The target is a DUF1871 family protein from Bacteroidota.

Target sequence: MNNKELWKEVDRILWEEWDPIGVNDYGGPDDEYRSYVPSIVKLIQENADEMKIRKQLHQHANVNMGLSSSLDSHAKTSEKLNKLKTVYNTM

Starting minibinder sequence: SREELNEGVLDLLYYARELRRERARGVRISRREAEELMREADRILEELRRVIAENARDEEERRKYEELANKYAEMARNLIRQMIRQ

The predicted pose of the binder on its target:
Amino acid sequence: MNNKELWKEVDRILWEEWDPIGVNDYGGPDDEYRSYVPSIVKLIQENADEMKIRKQLHQHANVNMGLSSSLDSHAKTSEKLNKLKTVYNTM
Amino acid sequence: SREELNEGVLDLLYYARELRRERARGVRISRREAEELMREADRILEELRRVIAENARDEEERRKYEELANKYAEMARNLIRQMIRQ
Repeated sequence: MNNKELWKEVDRILWEEWDPIGVNDYGGPDDEYRSYVPSIVKLIQENADEMKIRKQLHQHANVNMGLSSSLDSHAKTSEKLNKLKTVYNTM
Repeated sequence: SREELNEGVLDLLYYARELRRERARGVRISRREAEELMREADRILEELRRVIAENARDEEERRKYEELANKYAEMARNLIRQMIRQ
């Protein structure tokens, strides 16, 4: 998996599987979370642990989007993003 | 209709997105300005609740859209609070 493929997969996961606002099924813009992709890609490239990825998602949700989410609510997404490290050629 | 439900939810979402954009630009507001924005968010929420009551097909759909409406209104309120001048 190269950098372009990593970017596309992170973008897909944030939109299709994370979607903390819940707009995916209602015709919302598919670029809603695209601005967060660079920071997540960087964490994966740096081999950051799963908790670092989870905390970044939590900060995006609560600070950037204004949600009142728990850290644990992002666990499924952060675990999936963490697995990309095993297919990305920087480990 | 389903389209009316989705349009109502997106109206409140886009209001919150505009607040997010203004916050990112460093916009700060007075408590009076915050109260005005809160009242605007409340008006949009009340209209959305009316659209949900008139258009949801069943209890499950009504509950789902009301949960979204409450979430989006709270997003807007949180963003407004973050913008209040200290």

All structures and binding outcomes described here are computed predictions, and none has been measured in an experiment.

## Design 1: K64S

Put simply, K64S is predicted to leave this binder sticking to the target about as tightly as before. Lys64, in the binder's third helix, rests against Tyr26 in a target loop, and the shorter serine hardly reaches that ring. Elsewhere, binder Arg23 picks up a contact with target Val63. The lysine's packing appears dispensable, and the starting design remains the current lead.

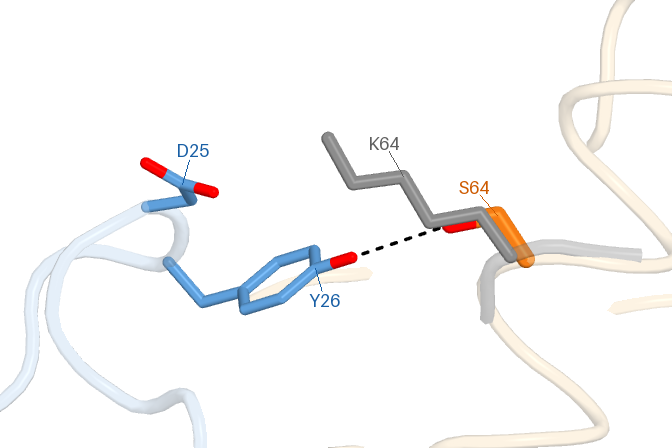
K64S beside target Asp25 and Tyr26, with the old side chain in gray, the new one in orange and target residues in blue. Only one of the repeated predictions is pictured each time, with dashes for its possible hydrogen bonds; only those that persist from model to model count as bonds in the text.

## Design 2: N6I/M75H

Against the target, the N6I/M75H variant is predicted to perform worse than the current lead. Binder Asn6, in the first helix, only grazes target Tyr26, whereas Met75, in the third, nestles against target Ile21, Gly66 and Leu67. The variant cannot be placed reliably on the target, so its contacts are unknown. A polar ring may suit that nonpolar patch less well than methionine does, but the two effects cannot be separated. Neither swap is kept.

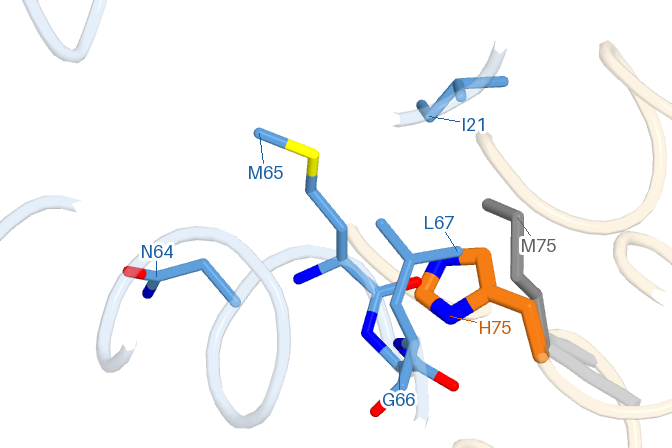
M75H, with the variant laid onto the earlier design's pose, near target Ile21, Asn64, Met65, Gly66 and Leu67.

## Design 3: Q82R

The predicted binding outlook for Q82R is likely neutral. Gln82, near the end of the binder's third helix, brushes target Asn62 and Val63. The longer arginine forms hydrogen bonds to the backbone of both, and binder Arg23 also bonds to the Val63 backbone. Such bonds compete with water, which may be why they bring no clear benefit. The current lead stands.

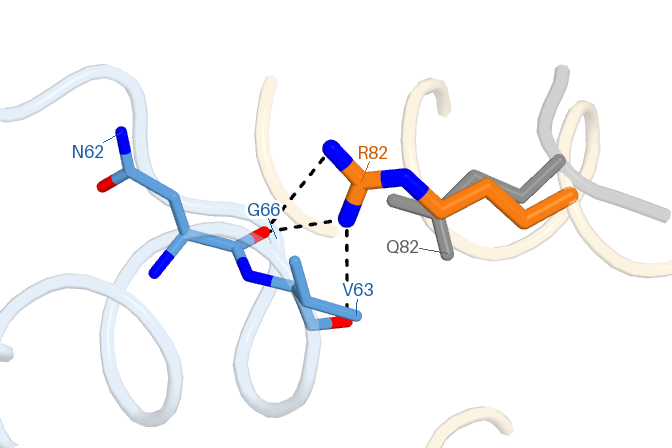
Q82R with target Asn62, Val63 and Gly66.

## Design 4: Y65F

In comparison to the current lead, the binder carrying Y65F shows essentially no change in predicted affinity. Tyrosine and phenylalanine at this third-helix position both lie against target Tyr26. They differ only by a hydroxyl group, so the ring seems to supply the contact. The swap is not carried forward.

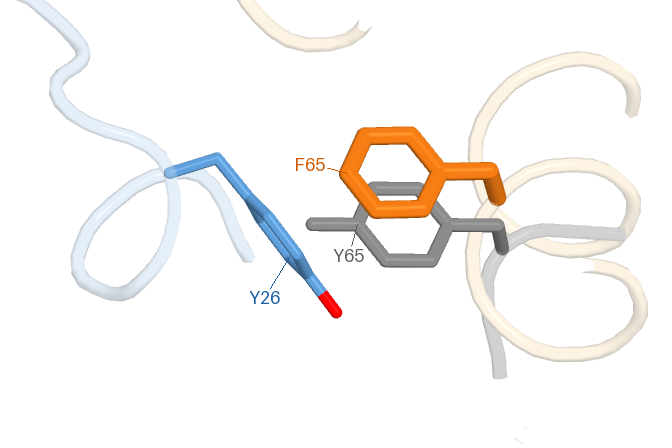
Y65F next to target Tyr26.

## Design 5: A16H

Computed binding strength for the A16H variant is far higher than for the current lead. Ala16, in the binder's first helix, has no lasting contact with the target. Histidine reaches target Met65, packing against it and hydrogen bonding to its backbone. The likely lesson is that a ring with polar nitrogens can fill unused space while satisfying a backbone group.

Other binder residues adjust: Leu13 moves from target Val23 to Pro29 and Glu32, Arg23 meets target Val63, and Lys71 loses its bond to the backbone of target Pro20. This design becomes the current lead.

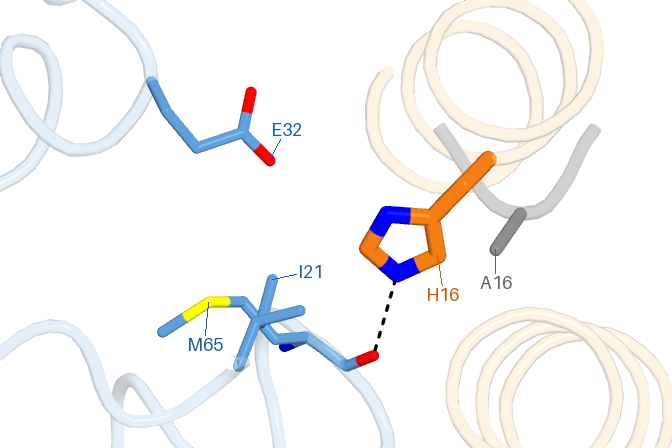
A16H with target Ile21, Glu32 and Met65.

## Design 6: M75R

Grafting M75R onto the current lead greatly loosens its predicted grip on the target. Binder Met75 now sits among target Ile21, Met65, Gly66 and Leu67. With arginine there, no trustworthy bound arrangement emerges. A plausible reason is the cost of taking a charged group out of water and pressing it into a largely hydrophobic patch. Met75 stays.

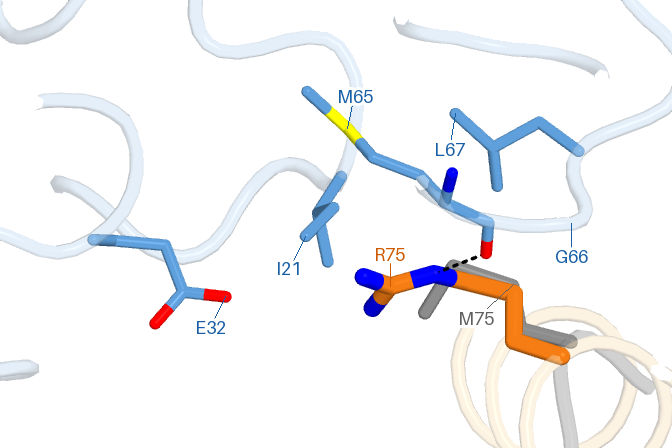
M75R with target Ile21, Glu32, Met65, Gly66 and Leu67.

## Design 7: R17I

Put simply, R17I is expected to make this binder stick much less tightly. Arg17, in the first helix, forms salt bridges with target Asp31 and Glu32. Isoleucine still touches Glu32 but has no charge to offer either acid. Among other shifts, binder Leu13 slips back to target Val23, and binder Lys71 trades its backbone bond from target Ile21 to Pro20. Lost charge pairing is the probable cause, and the swap is dropped.

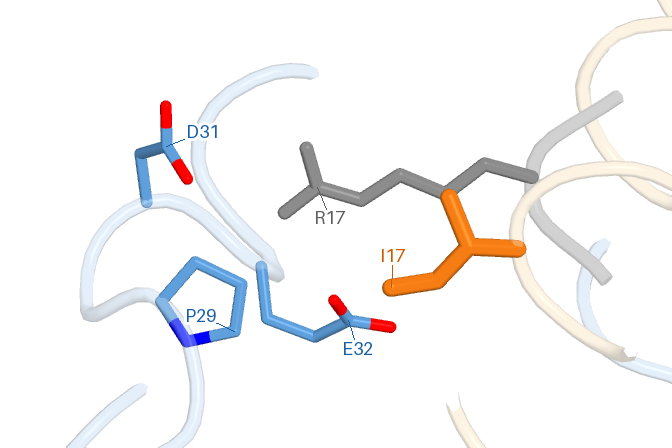
R17I near target Pro29, Asp31 and Glu32.

## Design 8: Q82E

Against the target, the Q82E variant is modelled as roughly on par with the current lead. In that lead, binder Gln82 hydrogen bonds to the backbone of target Val63. Glutamate lacks the amide's donor group and holds no stable contact. The bond therefore seems to contribute little, and the current lead is unchanged.

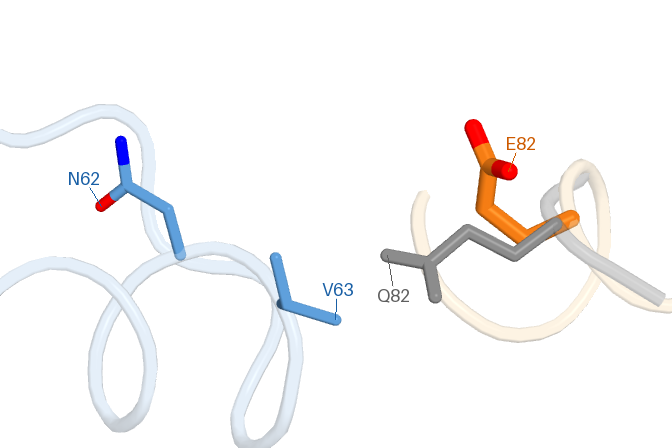
Q82E beside target Asn62 and Val63.

## Design 9: R17Y

For R17Y, the predicted binding outlook is strongly negative. The binder again gives up its salt bridges to target Asp31 and Glu32, and the tyrosine finds no steady partner. Binder Leu13 also loses touch with Glu32. Since neither a branched nor an aromatic side chain substitutes for arginine, this acidic spot probably calls for positive charge. Arg17 is retained.

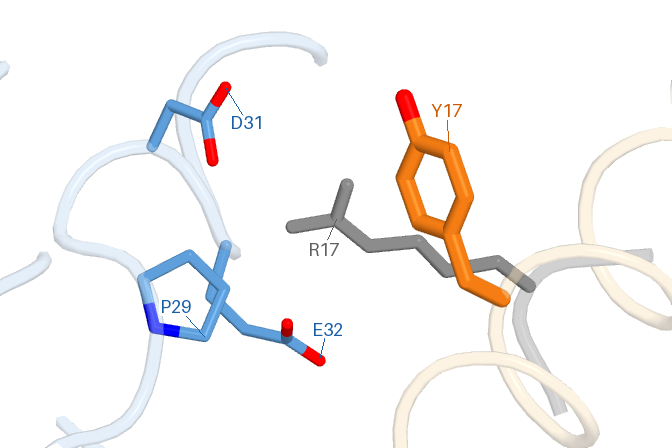
R17Y with target Pro29, Asp31 and Glu32.

## Design 10: L79S

Compared with the current lead, the binder carrying L79S shows a large loss of predicted affinity. Leu79, in the third helix, presses against target Met65 and Gly66, while the small, polar serine only skims target Asn64. Binder Tyr14 and Arg17 gain contacts with target Pro29, but these apparently cannot make up for the missing hydrophobic packing. The swap is set aside.

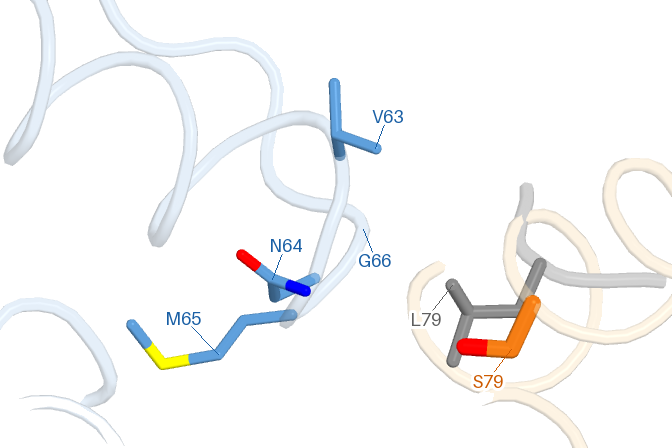
L79S with target Val63, Asn64, Met65 and Gly66.

## Design 11: L79V

Modelled binding strength for the L79V variant is lower than for the current lead. Valine is hydrophobic but shorter than leucine, so it scarcely reaches target Met65 and loses Gly66. Contacts along the binder's first helix also reshuffle, with Arg23 leaving target Val63. The penalty is smaller than with serine, suggesting that nonpolar character helps but reach matters too. Leu79 stays.

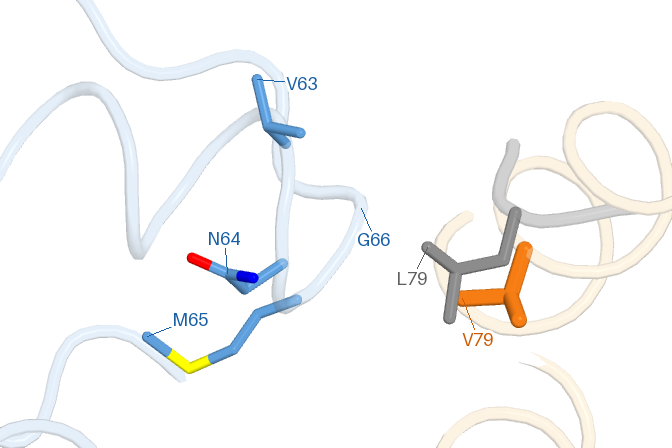
L79V near target Val63, Asn64, Met65 and Gly66.

## Design 12: L79F

Grafting L79F onto the current lead sharply weakens its computed grip on the target. Phenylalanine contacts target Asn64 and Met65 instead of Met65 and Gly66. Binder Arg20, Arg23 and Asn78 lose their packing against target Met65, Val63 and Gly66, respectively, as though the bulky ring were propping the surfaces apart. Together with serine and valine, this points to a site that fits leucine's size and shape. The swap is not kept.

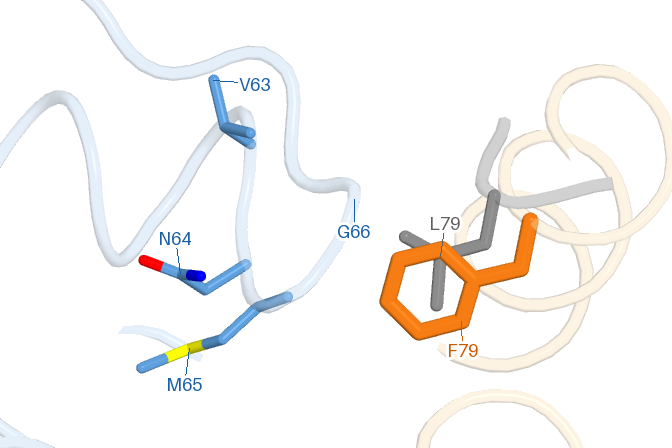
L79F beside target Val63, Asn64, Met65 and Gly66.

## Design 13: R23D/Q82R

Put simply, R23D/Q82R is predicted to make this binder stick more tightly. In the binder's first helix, Arg23 leans on target Val63, which Asp23 hardly reaches. In the third, Arg82 keeps glutamine's bond to the Val63 backbone and adds packing against that residue. Binder Val9 also meets target Tyr26, and binder Lys71 regains its bond to target Pro20.

Q82R alone made little difference in the starting design. Removing the positive charge at position 23 may help Arg82 settle, but His16 is also present now, so neither swap can be credited alone. Both pass into the current lead.

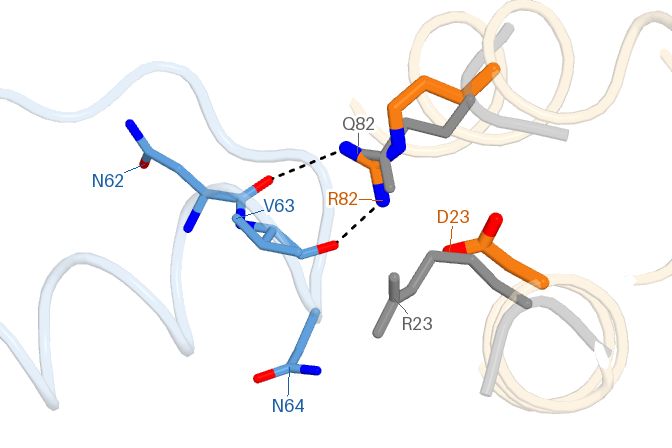
R23D/Q82R with target Asn62, Val63 and Asn64.

## Design 14: M75W

Against the target, the M75W variant is predicted to perform far worse than the current lead. Tryptophan keeps methionine's contacts with target Ile21 and Leu67 but loses Met65 and Gly66. Binder Leu13 comes off target Pro29 and Glu32, and binder Arg20 loses a hydrogen bond to target Tyr36. Hydrophobicity alone seems insufficient here: a broad, rigid ring probably cannot follow the surface as flexible methionine does. Met75 is retained.

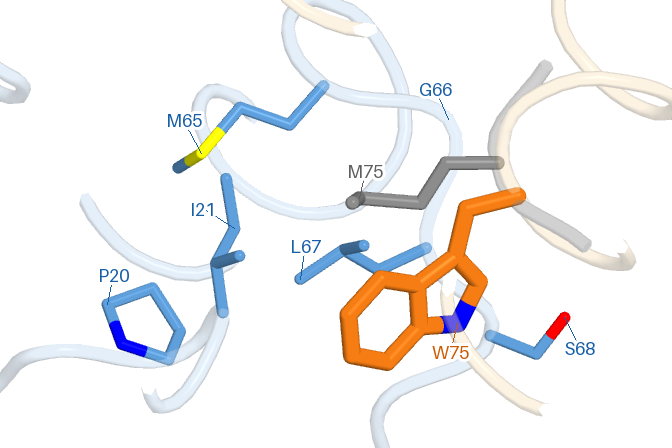
M75W among target Pro20, Ile21, Met65, Gly66, Leu67 and Ser68.

## Design 15: R20I

The computed binding outlook for R20I is likely positive. Arg20, in the binder's first helix, forms a salt bridge with target Glu32, hydrogen bonds to Tyr36 and lies against Asn64 and Met65. Isoleucine keeps only the Met65 contact, and binder Tyr72 loses touch with target Val23.

The contacts alone do not explain the gain. One possibility is that a compact nonpolar side chain costs less to bury and immobilize beside Met65 than arginine does. The swap joins the current lead.

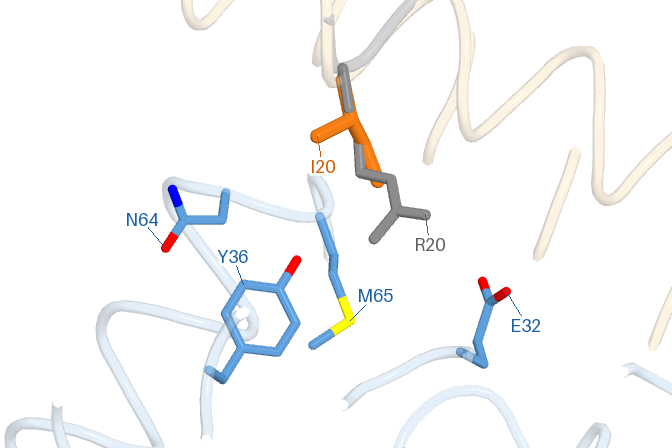
R20I with target Glu32, Tyr36, Asn64 and Met65.

## Design 16: Y72M/N78T

In comparison to the current lead, the binder carrying Y72M/N78T shows a loss of predicted affinity. Both positions lie in the third helix. Met72 touches target Ile21, as Tyr72 does. Thr78 stays against target Gly66 but lacks asparagine's hydrogen bonds to the Gly66 backbone and to Ser68, and binder Glu74 also loses its bond to Ser68. The broken polar network is a reasonable suspect, although removing the aromatic ring may matter too. Neither swap is kept.

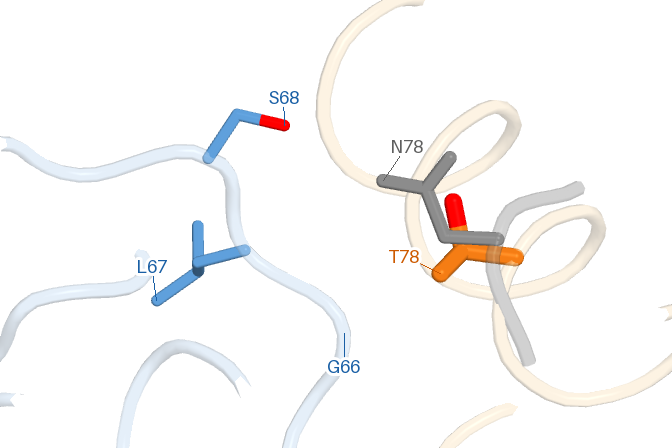
N78T beside target Gly66, Leu67 and Ser68.

## What this target wants from a binder

The best design overall carries A16H/R20I/R23D/Q82R and is predicted to bind far better than the starting design, with a confidently modelled interface.

Final sequence: SREELNEGVLDLLYYHRELIREDARGVRISRREAEELMREADRILEELRRVIAENARDEEERRKYEELANKYAEMARNLIRRMIRQ

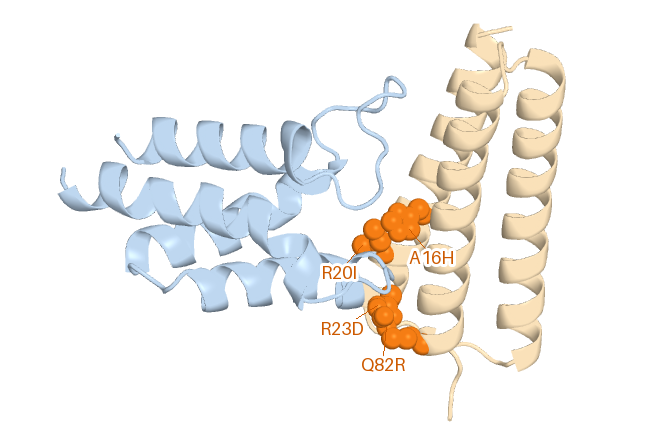
The whole final complex, with the target in pale blue, the binder in pale orange and side chains that differ from the start as orange spheres.

On the binder's first helix, the predictions favor histidine at position 16 to pack against target Met65 and bond to its backbone, arginine at 17 to pair with target Asp31 and Glu32, and nonpolar isoleucine at 20 beside Met65.

On the third helix, they favor flexible, hydrophobic methionine at 75 against target Ile21 and the stretch from Met65 to Leu67, and leucine at 79 against target Met65 and Gly66. Binder Arg82, reaching target Val63, is favored in combination with binder Asp23. The binder's aromatic Tyr72 and hydrogen-bonding Asn78 look worth keeping, though they are tested only together. Binder positions 64 and 65, facing target Tyr26, tolerate the swaps tried.

The predictions argue against removing the charge at binder position 17, putting charge or a bulky ring at 75, and making the side chain at 79 either smaller or larger than leucine.